User: The target is quinol monooxygenase: MYTVAVSFIVPADRRDEFVAAALEDGRRSTADEPGTRAFDLITDAEDPNRFYLYEAYDDEAAFDAHCEGEHFAKFFEAVGGWAEGPTWLLRGTRVADPATV
The starting nanobody, numbered sequentially along its chain, is: QLQLVESGGGLVQAGGSMRLSCAASGTDRIYFMGWHRQAPGKQRELVARIFKAITAYDDSVKGRFTISRDNTKNTVYLQMNSLKVEDTAVYYCAAQPSRVSDTRELWDYWGQGTQVTVSS

Predicted complex (target, then binder):
């Protein structure tokens, strides 16, 4: 599995708008895009204005398809003018589930 | 490495138009490109950014500014229409590479800036 983690910093008065847009992207992407396996929105433990997206894809081509897809486009057009991100934290291939080794 | 060179700035009357260009050169693949501006005494702020054909704008410039990209090269443009005195600033081009950067910054590469002055 190809795994991506990114962070965003958002204005305090737009946090709810960011959360709604990110959850809609994740919901629609996992439902509509065959190669999009997981999409988690996470709040930073210390900074309430910092969010993370933790995403899993079948492979890198599936990630590229998501980035070129309509759900990412809608998200980016909605928040991209004021949300600071996506800032890359992690891009890689999941090695193995420890429970199955 | 990546280098960004802005051009097209200058003096313009309020209500006028101006087009900025940002040419990127180097070996890094680029994910996002964008325009920021910094007015005297203010923090640098995002104006517009683009990824492929997908665009996003600060609310203060929506409907007046258009960011675009030449599909065959790493060049982005900012068409600025209906300019106002409050649009006066140094405009910076910025780029995000397609890789995780050592600094984990959103914008790894910056141009030197071009001055835009809107006179009343």
């Amino acid at each position: 599995m190809y795994t991506v983690a990114v962070s965003f910093i958002v204005p305090a008065d737009r946090r709810d708008e960011f959360v709604a847009a990110a959850l809609e992207d994740g919901r629609r992407s996992t439902a509509d895009e065959p190669g999009t396996r997981a999409f988690d929105l996470i709040t930073d433990a210390e900074d309430p204005n910092r969010f993370y997206l933790y995403e899993a894809y079948d492979d890198e081509a599936a990630f590229d398809a998501h980035c070129e897809g309509e759900h990412f486009a809608k998200f980016f057009e909605a928040v991209g003018g004021w949300a600071e991100g996506p800032t890359w934290l992690l891009r890689g291939t999941r090695v193995a589930d420890p429970a199955t080794v | 490495q990546l280098q960004l060179v802005e051009s097209g700035g200058g003096l313009v009357q309020a209500g006028g138009s101006m087009r900025l260009s940002c040419a990127a050169s180097g070996t890094d693949r680029i994910y996002f490109m964008g325009w920021h501006r910094q007015a005297p005494g203010k923090q640098r702020e995002l104006v517009a950014r683009i990824f492929k054909a997908i665009t996003a704008y600060d609310d203060s410039v929506k409907g007046r500014f258009t960011i675009s990209r030449d599909n065959t090269k790493n060049t982005v443009y900012l068409q600025m229409n209906s300019l106002k005195v409050e649009d006066t600033a140094v405009y910076y081009c910025a780029a995000q590479p397609s890789r995780v950067s050592d600094t984990r910054e959103l914008w790894d590469y910056w141009g030197q800036g071009t001055q835009v002055t809107v006179s009343s």

Model: Every structure here is computed, and every binding outcome is inferred from those models, with nothing measured.

User: Would F32→I in the binder's CDR1 count as an affinity-maturing first step?

Model: No, predicted affinity stays flat. F32 rests against target F76 and P86, while the smaller isoleucine keeps only P86. Binder F51 picks up target F76 and binder Y31 reaches target F63, which may compensate. The starting design remains the incumbent, the best so far.

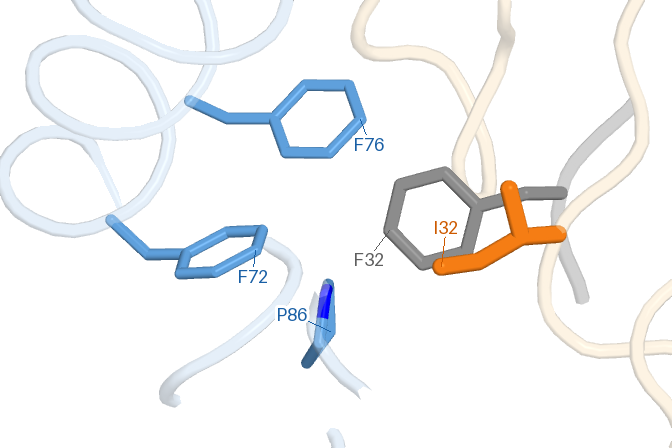
F32→I beside target F72, F76 and P86, with the old side chain gray, the new one orange and target residues blue. In every panel, a dashed line is a polar contact in that particular model; the text goes by what most predictions agree on, which may be fewer bonds.

User: Would I54→M in CDR2 bind more weakly than the incumbent, or more strongly?

Model: Probably neither; the predictions are roughly equal. Both side chains cover F72, A73 and F76 on a target helix, so this nonpolar patch seems to accept a branched or a flexible hydrophobic residue. I54 stays.

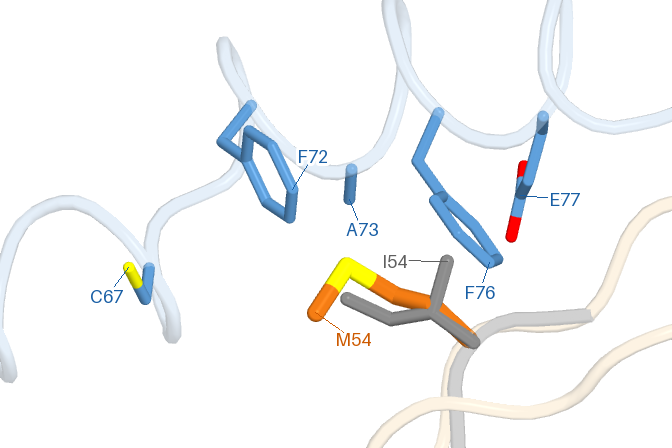
I54→M with target C67, F72, A73, F76 and E77.

User: After Y31→G in CDR1 and R99→F in CDR3, how well does the nanobody bind?

Model: About as well as before, by prediction, so neither is kept. Glycine gives up the tyrosine's contact with target W88, while residue 99 only grazes target W88 and R91 in either form. The individual effects cannot be separated.

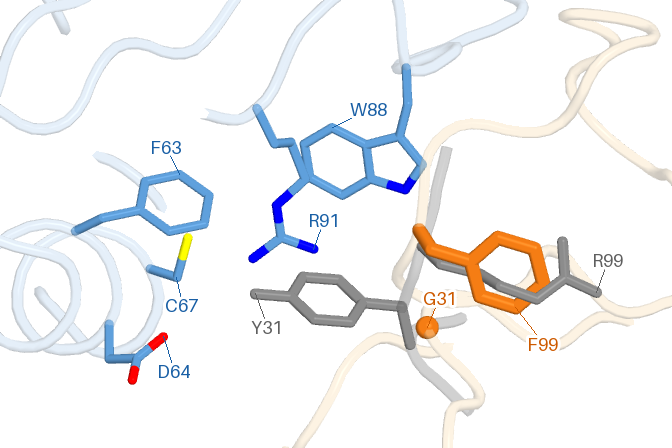
Y31→G and R99→F with target F63, D64, C67, W88 and R91.

User: Does R104→A in CDR3 mature affinity?

Model: No, modelled affinity is level, and the incumbent stands. The arginine only skims target T87, W88 and L89, and alanine retains a faint touch on T87. The long, charged side chain apparently adds little.

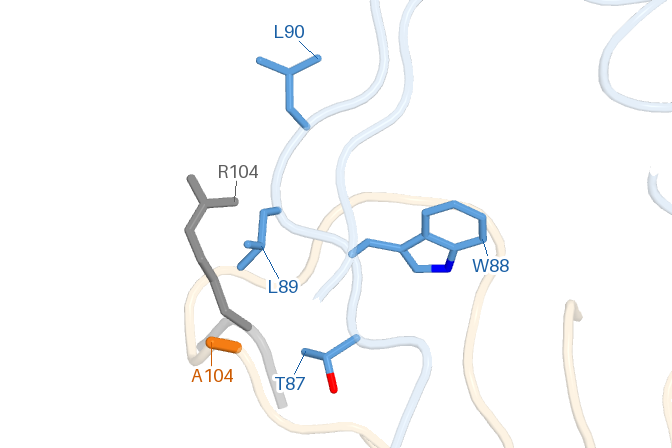
R104→A near target T87, W88, L89 and L90.

User: Is the I54→V variant weaker or stronger?

Model: Roughly equal in the predictions, so I54 remains. The shorter valine loses target F72 but holds A73 and F76, and binder Y31 gains target F63. A modest change in hydrophobic size again seems tolerated.

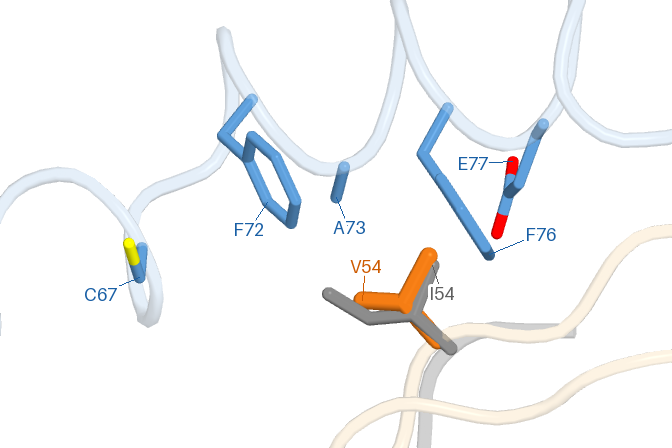
I54→V with target C67, F72, A73, F76 and E77.

User: How well does it bind after R104→G?

Model: Better than before, the models suggest, and this becomes the incumbent. The arginine's slight contacts with target T87, W88 and L89 shrink to T87 alone, just as with alanine, so contacts do not explain the gain. Glycine may allow a CDR3 backbone shape that the other two disfavor.

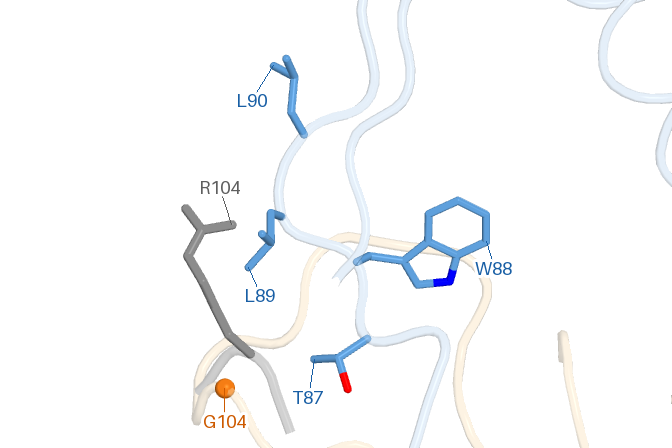
R104→G near target T87, W88, L89 and L90.

User: Would A56→N in CDR2 be an affinity-maturing substitution?

Model: No, it erodes predicted affinity and is dropped. Alanine sits against target F76 and G80. Asparagine keeps G80 and hydrogen-bonds to the F76 backbone, and binder R29 gains a salt bridge to target E60. However, binder L46, D59 and S98 lose their respective links to target G81, R14 and R91, suggesting that the larger residue shifts how the nanobody sits.

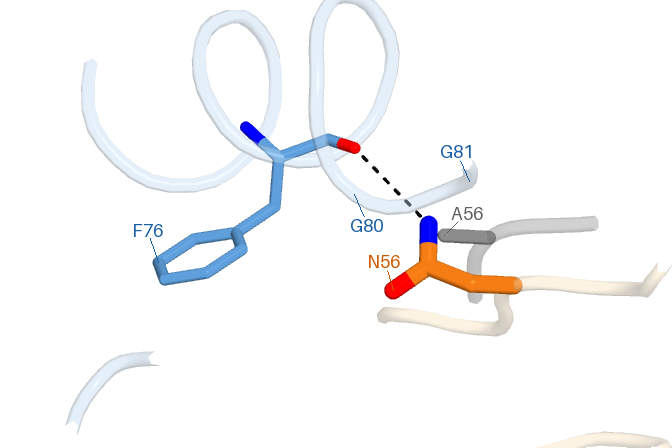
A56→N with target F76, G80 and G81.

User: Would F51→V in CDR2 weaken binding or strengthen it?

Model: Weaken it, according to the prediction, so F51 stays. The ring lies against target C67 and F72, whereas valine meets F76 instead, and binder S98 loses its hydrogen bond to target R91. Valine is probably too short to fill the ring's place.

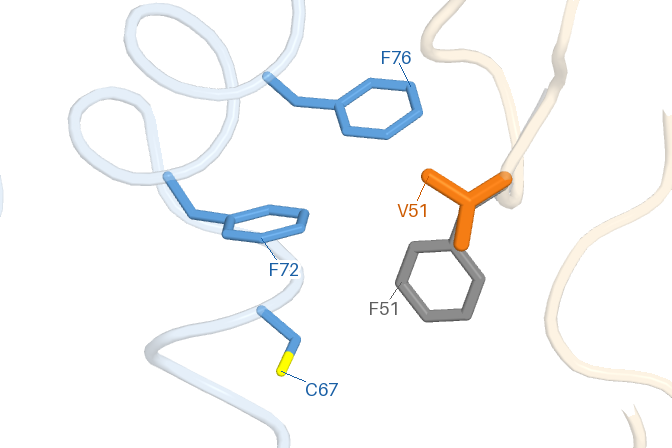
F51→V with target C67, F72 and F76.

User: After K52→I in CDR2, how does binding fare?

Model: It is predicted to be far weaker, and K52 is retained. Lysine both lies along target E68 and forms a salt bridge with it. Isoleucine keeps the contact but cannot pair with the charge, the likely cause of the drop. Target R91 also trades its bond to binder S98 for contact and a hydrogen bond with binder Y31.

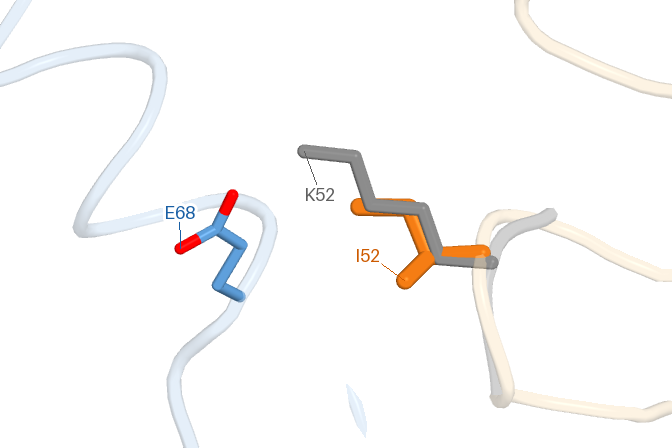
K52→I beside target E68.

User: Is Y57→L in CDR2 a maturing step?

Model: No, computed affinity falls, so Y57 stays. Either residue only brushes target G81, so the direct contacts offer no explanation. The bond from binder S98 to target R91 disappears, and the tyrosine may matter indirectly by supporting the binder's shape.

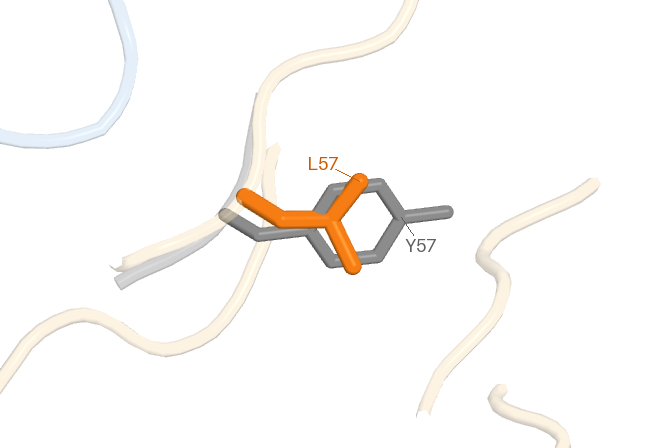
Y57→L, with no target residue close enough to be drawn.

User: Would T55→N in CDR2 come out weaker than the incumbent, or stronger?

Model: Weaker is the expectation, and it is set aside. Threonine lies at the fringe of target E77, and asparagine adds only a glancing contact with F76. These marginal contacts do not account for the loss.

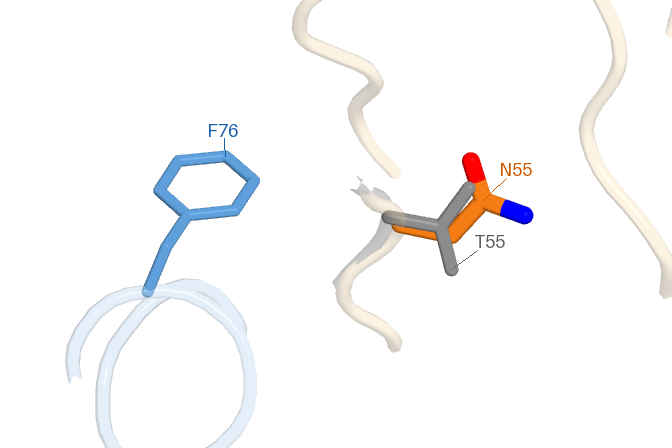
T55→N near target F76.

User: How well does it bind with D28→E in CDR1 together with F51→Y?

Model: Better than before in the models, and both enter the incumbent. Residue 28 has no steady target contact in either form, and tyrosine touches target C67 and F72 more lightly than phenylalanine does. The contacts leave the gain unexplained, and neither substitution can take the credit alone.

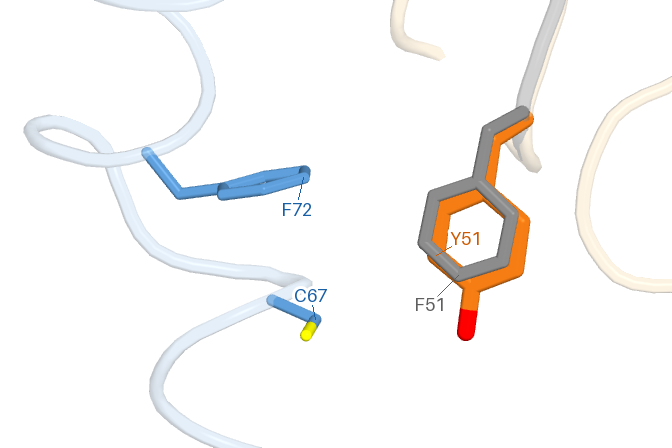
F51→Y with target C67 and F72.

User: Would A56→Y mature affinity?

Model: No, predicted affinity drops steeply, so A56 stays. Tyrosine contacts target G80 and G81 in place of F76 and G80, while binder L46, D59 and L106 lose target G81, R14 and E84, respectively. As with asparagine, extra bulk here appears to pry the framework away.

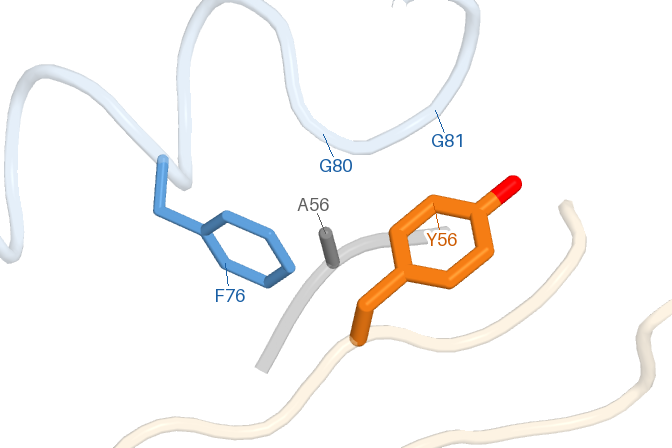
A56→Y with target F76, G80 and G81.

User: Is a variant with R49→S and T55→S, both in CDR2, weaker or stronger?

Model: Much weaker, as modelled, and neither is kept. In the incumbent, R49 leans on target F76 and hydrogen-bonds to the G85 backbone; serine bonds only to the G80 backbone. Residue 55 stays peripheral. Binder Y51 and I54 gain helix contacts, but binder Q96 and S98 lose hydrogen bonds to target P86 and R91. Losing arginine's reach is a plausible cause, though this step does not isolate it.

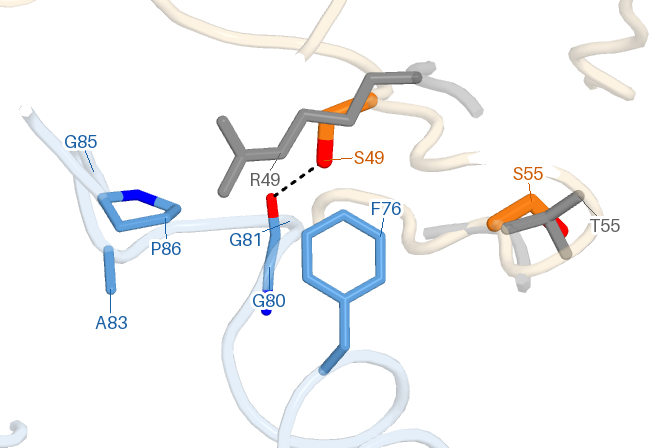
R49→S and T55→S with target F76, G80, G81, A83, G85 and P86.

User: After Y31→F, how well does the nanobody bind?

Model: It is expected to bind better, and F31 joins the incumbent. The ring keeps target W88 and adds C67 and F72, perhaps because it settles into the nonpolar patch more easily without a hydroxyl. Binder R49 gains a hydrogen bond to the target A83 backbone, and target W88 gains contact with binder Q96 and a hydrogen bond from the P97 backbone. Binder S98 loses its bond to target R91, so that bond seems dispensable.

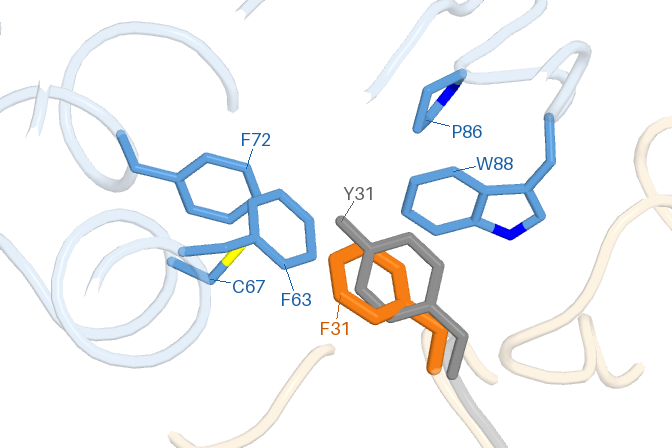
Y31→F with target F63, C67, F72, P86 and W88.

User: Does V100→I in CDR3 count as affinity maturation?

Model: No, computed affinity holds steady, and V100 stays. Both residues lie across target strand residues W88, L89 and L90, and the added carbon finds no new partner.

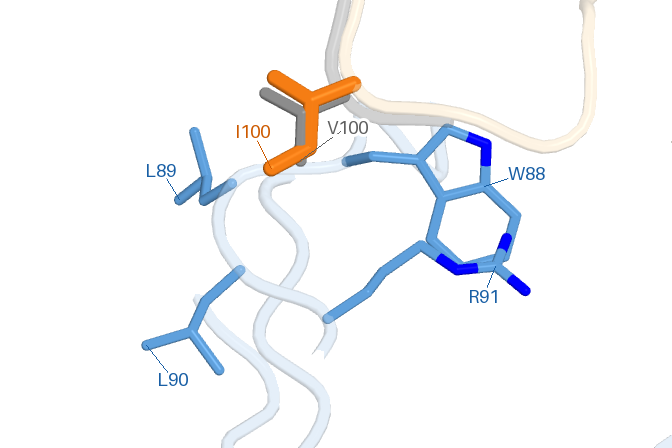
V100→I with target W88, L89, L90 and R91.

User: Would V100→L bind more weakly or more strongly?

Model: Probably neither, going by the models, so the incumbent is unchanged. Leucine keeps valine's contacts and extends to target R91, while the incumbent's salt bridge from binder R29 to target E60 is lost. The two effects may offset each other.

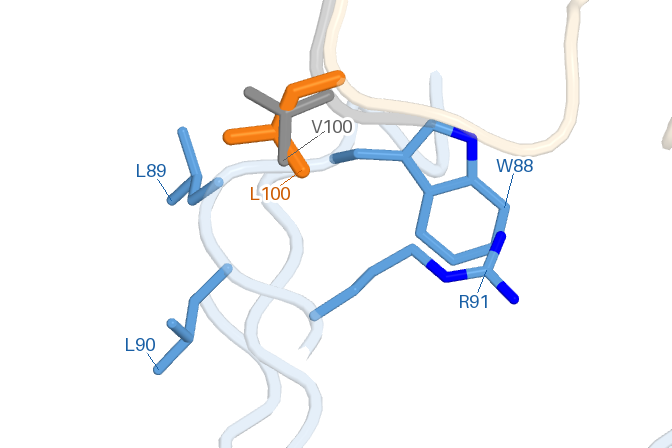
V100→L with target W88, L89, L90 and R91.

User: And how is binding after T55→K?

Model: Predicted to be about the same, so T55 stays. Like threonine, lysine only grazes target E77, forming no salt bridge despite the opposite charges.

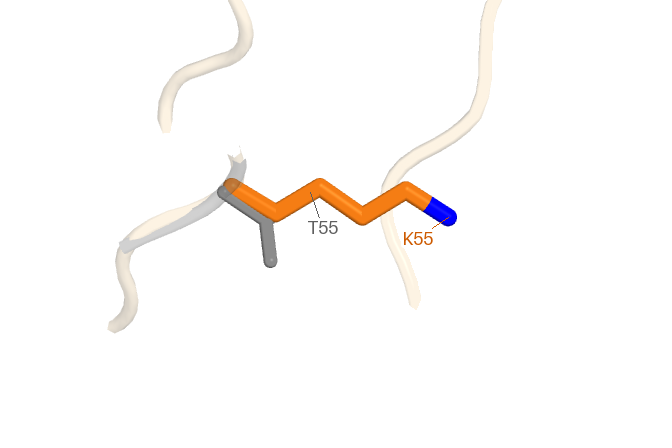
T55→K, with no target residue close enough to be drawn.

User: Which design is best overall?

Model: The one carrying D28→E, Y31→F, F51→Y and R104→G. It has a confidently modelled interface and is predicted to bind far better than the start: QLQLVESGGGLVQAGGSMRLSCAASGTERIFFMGWHRQAPGKQRELVARIYKAITAYDDSVKGRFTISRDNTKNTVYLQMNSLKVEDTAVYYCAAQPSRVSDTGELWDYWGQGTQVTVSS

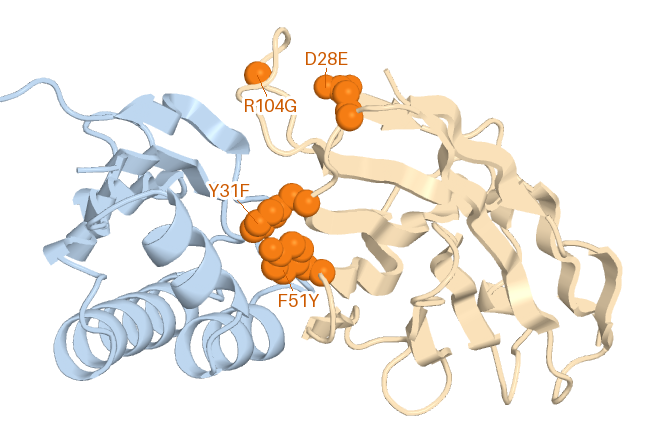
The whole final complex, with the target pale blue, the binder pale orange and side chains that differ from the start as orange spheres.

User: What does this target want from a binder?

Model: The predictions favor a hydrophobic, largely aromatic center. Binder F31 spans target C67, F72 and W88, an aromatic ring at 51 meets C67 and F72, and binder F32 covers F76 and P86. Binder positions 32, 54 and 100 accept the other hydrophobic residues tried, with 54 on the target helix and 100 on its strand.

Around that center, they favor a positive charge at binder 52 for target E68, and probably a long arginine at 49 to bond with the backbone of target G80, A83 and G85. Binder Q96 and P97 hydrogen-bond to target P86 and W88, while salt bridges join binder R29 to target E60 and D64, and binder D59 to target R14.

They also favor keeping the binder small at 56, with glycine at 104 and tyrosine at 57. The changes to avoid, on these predictions, are bulk at 56, loss of charge at 52, a small aliphatic residue at 51, asparagine at 55, and the paired serines at 49 and 55.